# Nanobody mutations at the interface with a Bacillales helix-turn-helix protein

The target is a helix-turn-helix protein from Bacillales.

Target sequence: MTRTADTPHVVERERKKRELSQEQMAEKLNITRQYYNQLVNYNRVPSVKLAKEIASELGLDWTIFFVDKVNTEATFEGEQS

Starting nanobody, numbered sequentially along the chain: DVQLVESGGGLVQPGGSLRLSCAASGDTSSIVANGWYRQAPGKQRELVATIFKDGSTLYADSVKGRFTISRDNAKNTVYLQMNSLRPEDTAVYYCNAYSESSDYMSDEYWGQGTLVTVSS

The predicted pose of the binder on its target:
């Protein structure tokens, strides 16, 4: 997977919308500032459990954490078969 | 660790079909998501499809209705059925997997790729 620092992480976009520091956002998400930094710099991929917790706090679809950032505009739809 | 091996690529005429396979080995019990990506020469890699442990799926708009991702858990194998192929589908196709390594982290694994060429 190609990850680039040029592509803003979705959690960083949500932080900036809320006008929070990284420390404040990490506290809101109940993670350490260190883990927050690793997450938003694409150095860590969360577990499904943590992804769902973060997504719930921010009103996001948790599956976004498991998609290559370059294709974030791809249509997301759940399909059960 | 998880190892992924793609197969099933080849040369096919427009309108044809291929089925790609992604066989997983190693510590596969912790896999929570599998995906197919593709990269054409001179282009960025793009998502094709993802299937999650709960069975939900995602597809790129460009492949909806033509491609189907599926998983055989008994064989630890994920498939990409590609129908109605077009020259624009020509690319190296990569599978990936996300495997949980702790309560907080998942690790990402990639295969080496399989070439699909759609040409008359």
């Amino acid at each position: 997977m190609t990850r680039t620092a040029d592509t803003p992480h979705v959690v960083e976009r949500e932080r900036k919308k809320r006008e929070l520091s990284q420390e404040q956002m990490a506290e809101k998400l109940n993670i350490t500032r260190q883990y927050y930094n690793q997450l938003v710099n694409y150095n860590r991929v969360p577990s499904v459990k943590l992804a769902k917790e973060i997504a719930s706090e921010l009103g996001l679809d948790w599956t976004i954490f498991f998609v290559d950032k370059v294709n974030t505009e791809a249509t997301f739809e759940g399909e059960q078969s | 660790d998880v190892q992924l091996v793609e197969s099933g690529g080849g040369l096919v005429q427009p309108g044809g079909s291929l089925r790609l396979s992604c066989a997983a080995s190693g510590d596969t019990s912790s896999i929570v998501a599998n995906g197919w990506y593709r990269q054409a020469p001179g282009k960025q890699r793009e998502l094709v499809a993802t299937i999650f442990k709960d069975g939900s799926t995602l597809y790129a708009d460009s492949v909806k209705g033509r491609f189907t991702i599926s998983r055989d858990n008994a064989k630890n194998t994920v498939y990409l059925q590609m129908n109605s192929l077009r020259p624009e589908d020509t690319a190296v196709y990569y599978c990936n997997a996300y495997s949980e390594s702790s309560d907080y982290m998942s690790d990402e694994y990639w295969g080496q790729g399989t070439l699909v060429t759609v040409s008359s």

All structures and outcomes here are computational predictions, and none has been tested experimentally.

## CDR3 and CDR1 near target Val45 and Phe66

Round 1 tests Tyr98Glu + Ser106Ala in CDR3. Binder Tyr98 rests against target Val45 and Phe66, while binder Ser106 lies on Val45, pairs with its backbone and hydrogen-bonds to the backbone of target Pro46. Computed binding goes down, and the variant has no reliable pose. Placing a charge against hydrophobic residues may be costly, but this round cannot separate the two mutations.

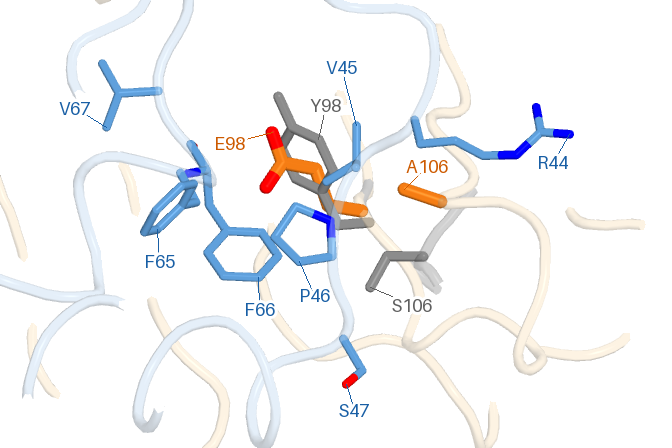
Tyr98Glu + Ser106Ala overlaid on the earlier pose near target Val45, Pro46 and Phe66, with old side chains gray, new ones orange and target residues blue. Here and below, any dashes link polar atoms that lie close in one sampled model; the description keeps to bonds found in a majority of the models.

Round 2 makes Ser106Gly, removing the side chain that meets target Val45 and Pro46. This is predicted to weaken binding, and the pose is uncertain. Glycine offers less packing and may leave the backbone too flexible to pair steadily.

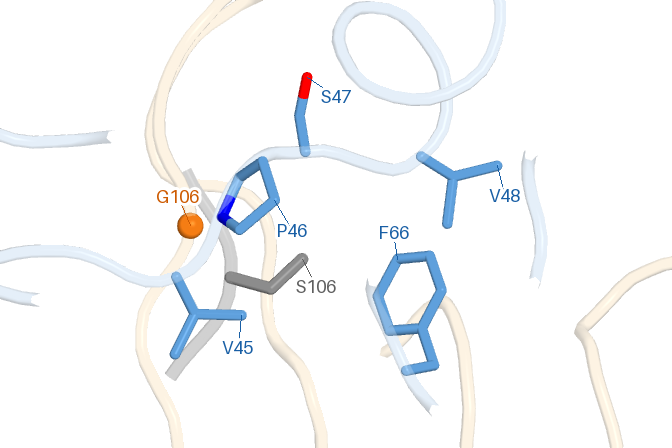
Ser106Gly beside target Val45, Pro46 and Ser47.

Round 3 makes Ala33Ile in CDR1, where the alanine has no consistent target contact. The variant outperforms the starting design in silico and becomes the current lead. Ile33 reaches target Phe66, although binder Phe52 loses its own contact with that ring. The larger, branched side chain probably fills hydrophobic space that alanine leaves empty.

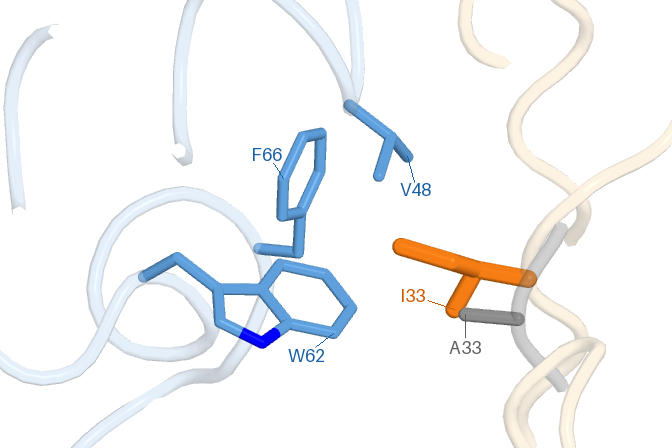
Ala33Ile with target Val48, Trp62 and Phe66.

Round 4 tests Glu100Tyr. This CDR3 glutamate lies against target Ser47 and hydrogen-bonds to the backbone of target Val48. Computed binding falls below that of the current lead, with no dependable pose. Val48 sits at the start of a helix, where exposed backbone NH groups suit a carboxylate, and tyrosine is probably a poor substitute.

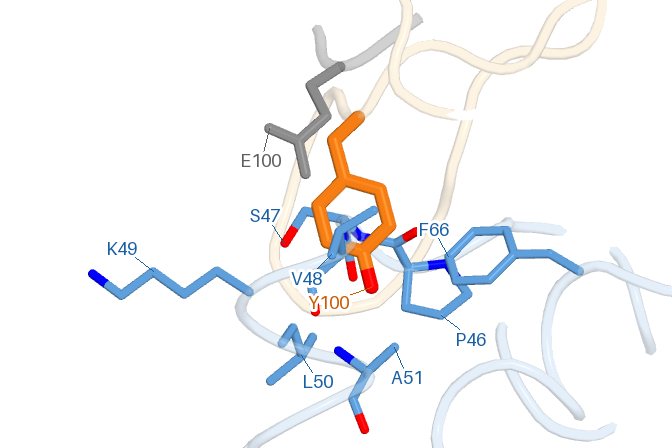
Glu100Tyr overlaid on the earlier pose near target Ser47, Val48 and Lys49.

Round 5 tries Ser106Tyr at the contact with target Val45 and Pro46. The mutation is predicted to weaken binding greatly, and no trustworthy pose emerges. With the two backbones so close, there is likely no room for a ring.

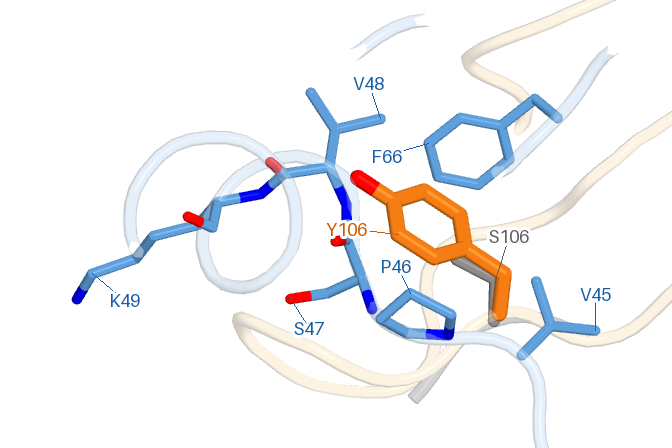
Ser106Tyr near target Val45, Pro46 and Phe66.

## CDR2 and the CDR3 contacts along target Arg44 to Val48

Round 6 makes Leu58Tyr in CDR2, where the leucine touches target Thr75. Computed binding is essentially unchanged, so the current lead stays. Tyr58 meets target Val67 instead, as does binder Leu47, and binder Met105 gains contact with target Tyr35. These rearranged contacts bring no evident advantage.

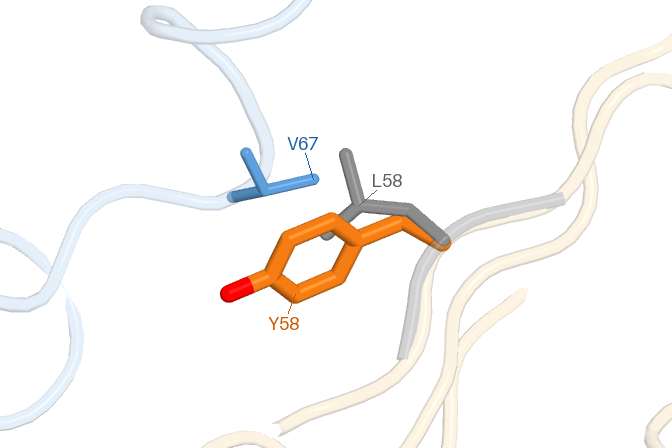
Leu58Tyr beside target Val67, with the earlier binder overlaid on the new pose.

In round 7, Ser106Leu replaces the serine next to target Val45 and Pro46. The variant underperforms severely in silico and cannot be placed with confidence. Leucine suits a valine neighbor chemically, so its bulk is the likelier problem.

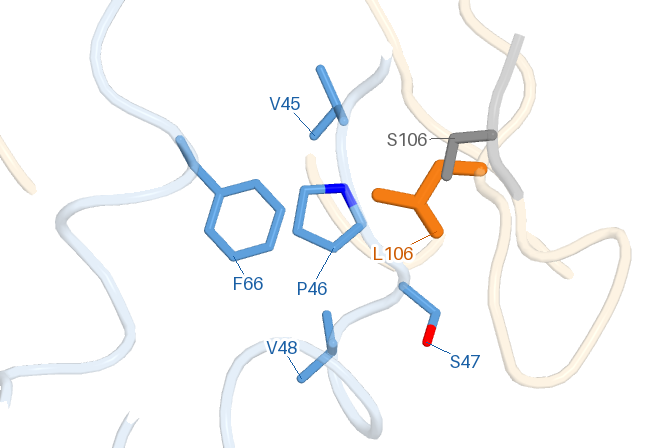
Ser106Leu near target Val45, Pro46 and Phe66.

Round 8 tests Tyr59His at a CDR2 residue with no steady hold on the target. Predicted binding stays about level, and the mutation is not kept. Histidine finds no lasting partner either, and a new contact between binder Leu47 and target Val67 makes no apparent difference.

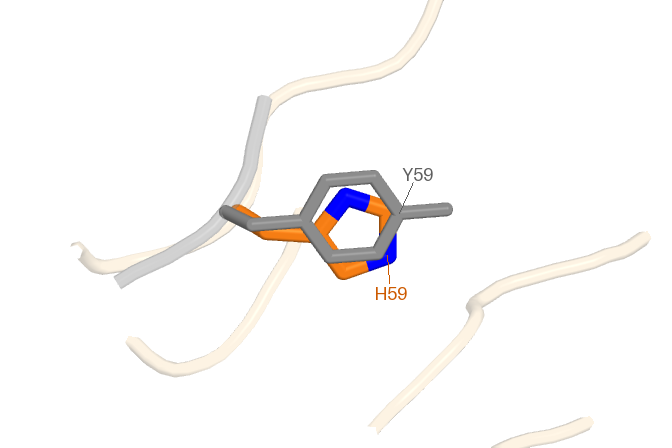
Tyr59His, with no target residue near enough to draw.

Round 9 makes Glu100Leu, replacing the side chain that touches target Ser47 and bonds to the Val48 backbone. Computed binding drops sharply, and the pose is unresolved. Leucine cannot accept a hydrogen bond, which supports the inference that this helix end needs a well-placed polar partner.

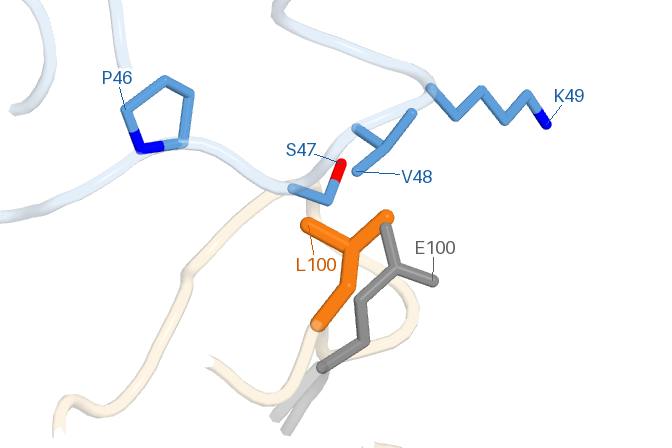
Glu100Leu overlaid on the earlier pose near target Ser47 and Val48.

Round 10 combines Met105Gln + Ser106Gln. The methionine leans on target Arg44, and the serine engages target Val45 and Pro46. The pair is predicted to weaken binding substantially and gives no reliable pose. Crowding at binder position 106 would fit the earlier rounds, but the share due to Met105Gln is unknown.

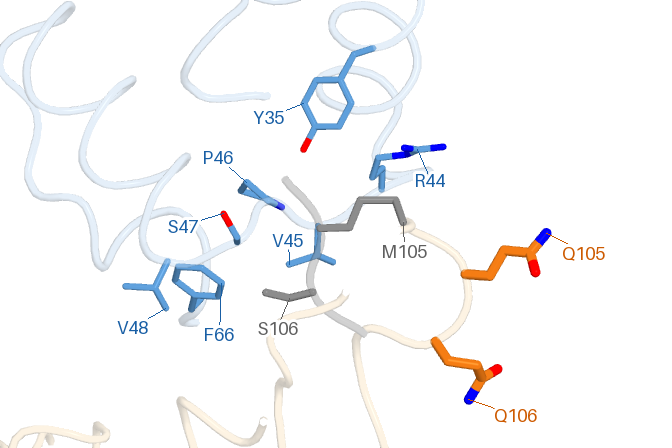
Met105Gln + Ser106Gln overlaid on the earlier pose near target Tyr35, Arg44 and Val45.

Round 11 tests Ser106Ala + Glu108Pro. Besides the serine's contacts with target Val45 and Pro46, this involves the salt bridge from binder Glu108 to target Arg3. Computed binding goes down steeply, again without a settled pose. Proline cannot form the salt bridge and may distort CDR3, although this round alone cannot assign the loss.

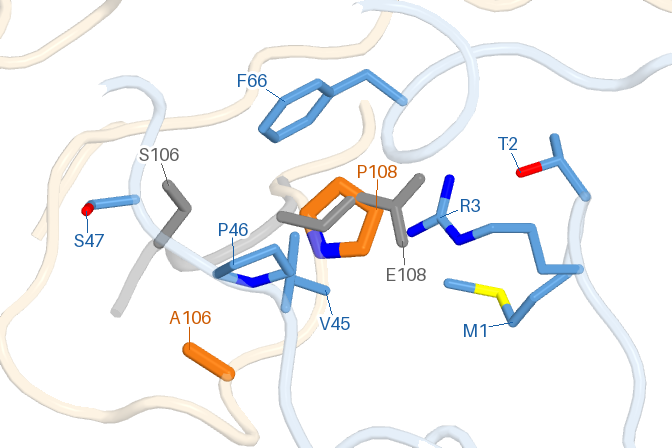
Ser106Ala + Glu108Pro overlaid on the earlier pose near target Arg3, Val45 and Pro46.

Round 12 makes Tyr59Leu, where the tyrosine has no regular target partner. The variant roughly matches the current lead in silico and is set aside. Like histidine, leucine makes no stable contact, while binder Leu47 again picks up target Val67. The side chain at binder position 59 appears to contribute little.

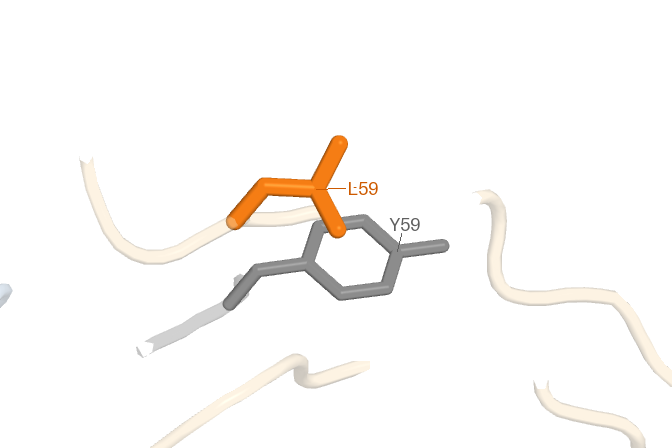
Tyr59Leu, with no target residue within drawing range.

## The target's Val45 to Glu53 stretch and C-terminal segment

Round 13 tests Ser106Ala alone, removing the hydroxyl from the residue that contacts target Val45 and Pro46. It is predicted to strengthen binding and joins Ala33Ile in the current lead. Ala106 gives up the Pro46 hydrogen bond but retains both packing and backbone pairing with Val45, and binder Met105 gains contact with target Tyr35. A methyl group probably fits this tight site while restraining the backbone better than glycine. The result points to Tyr98Glu and Glu108Pro as the likely liabilities in rounds 1 and 11.

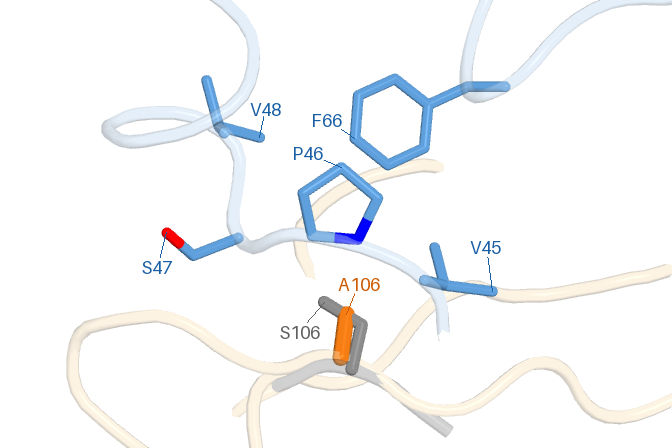
Ser106Ala beside target Val45, Pro46 and Phe66.

Round 14 combines Tyr59Thr + Asp103Tyr. Binder Tyr59 has no steady contact, and binder Asp103 bonds to target Ser47 through its own backbone. Computed binding goes up, and both mutations enter the current lead.

Thr59 forms a backbone-to-backbone hydrogen bond with target Thr75. Tyr103 keeps the Ser47 bond, adds backbone pairing with that residue, lies across target Lys49, Leu50 and Glu53, and hydrogen-bonds to Glu53. Elsewhere, binder Leu47, Phe52 and Ser56 gain contacts with target Thr72, Val67 and Phe76, respectively. Binder Tyr104 loses its backbone pairing with Ser47, and binder Met105 leaves target Tyr35. Either the broader helix coverage or the new strand pairing could explain the gain, since neither mutation is tested alone.

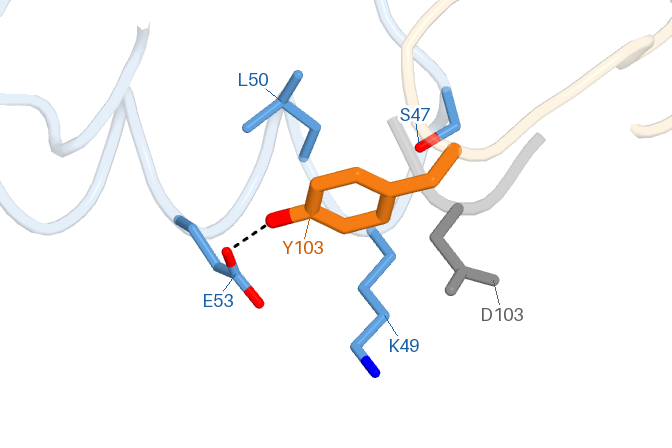
Asp103Tyr with target Ser47, Lys49, Leu50 and Glu53.

Round 15 makes Ala106Ile, where the alanine touches target Val45 and pairs with its backbone. The variant underperforms the current lead by a wide margin in silico and lacks a credible pose. Branching so near the backbone probably obstructs that close approach.

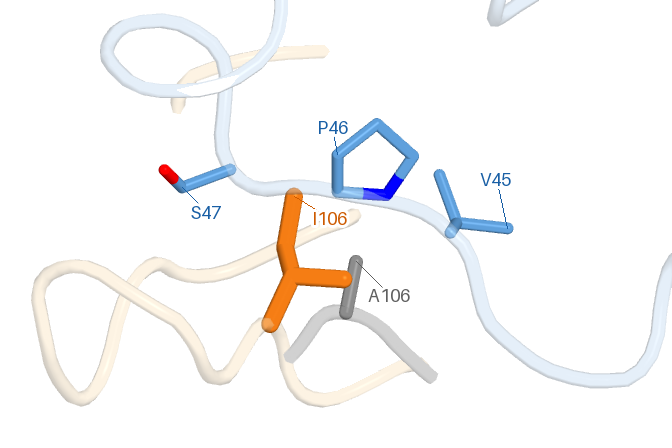
Ala106Ile near target Val45, Pro46 and Ser47.

Round 16 tests Tyr104Arg. This CDR3 tyrosine rests on target Tyr35 and Leu50, and its backbone hydrogen-bonds to Tyr35. The mutation is predicted to weaken binding. Arg104 keeps that bond and the Leu50 contact but no longer packs against Tyr35. It also takes over backbone pairing with target Ser47 from binder Tyr103, which loses its packing against target Leu50 and Glu53. The ring at position 104 thus seems to supply contact while helping to position its neighbor.

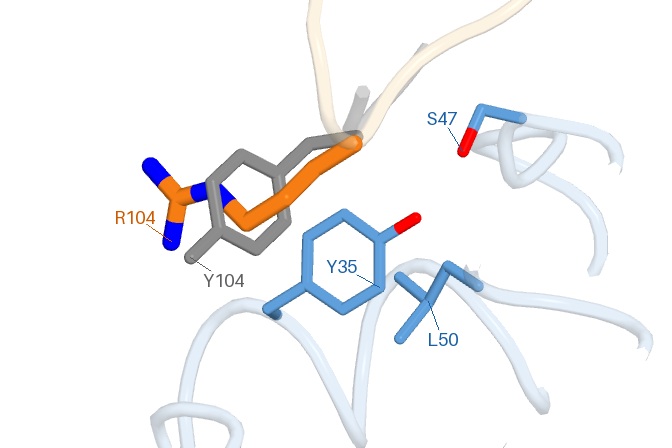
Tyr104Arg with target Tyr35, Ser47 and Leu50.

Round 17 makes Asp54Glu in CDR2, where the aspartate only grazes target Glu79, Gln80 and Ser81. Computed binding is about the same, and the current lead stands. Glu54 merely brushes Gln80 and Ser81, suggesting that the extra length finds nothing to grip at the chain end.

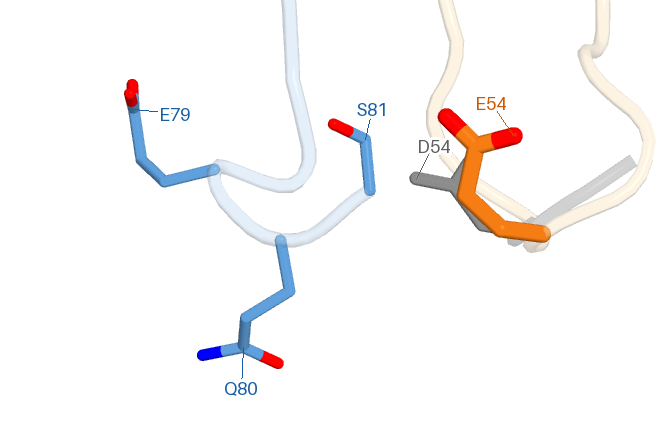
Asp54Glu near target Glu79, Gln80 and Ser81.

## The interface as a whole

The best design is the round 14 lead, carrying Ala33Ile + Tyr59Thr + Asp103Tyr + Ser106Ala. It far outperforms the starting nanobody in silico, although confidence in its modelled interface is only moderate.

Final nanobody: DVQLVESGGGLVQPGGSLRLSCAASGDTSSIVINGWYRQAPGKQRELVATIFKDGSTLTADSVKGRFTISRDNAKNTVYLQMNSLRPEDTAVYYCNAYSESSYYMADEYWGQGTLVTVSS

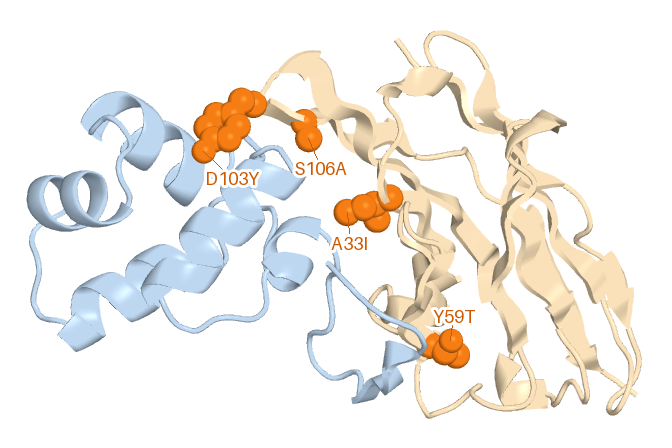
The final complex, with the target pale blue, the binder pale orange and the side chains that differ from the start as orange spheres.

The predictions favor hydrophobic coverage of target Val45, Val48, Trp62, Phe66 and Val67, supplied by binder Val32, Ile33, Phe52 and Tyr98. In CDR3, they favor alanine at 106 against the Val45 backbone, glutamate at 100 against the helix beginning at Val48, and tyrosine at 104 over Tyr35 and Leu50. Binder Tyr103 on that helix and Glu108 opposite target Arg3 also look worth keeping, though both are tested only in paired mutations.

Binder residues 57, 59 and 61 pair with the backbone of target Glu77, Thr75 and Glu73 in the final model, while the single substitutions tried at 54, 58 and 59 leave computed binding about level. The predictions argue against glycine or bulky side chains at binder position 106, tyrosine or leucine at 100, and arginine at 104. Less directly, they also disfavor glutamate at 98 and proline at 108.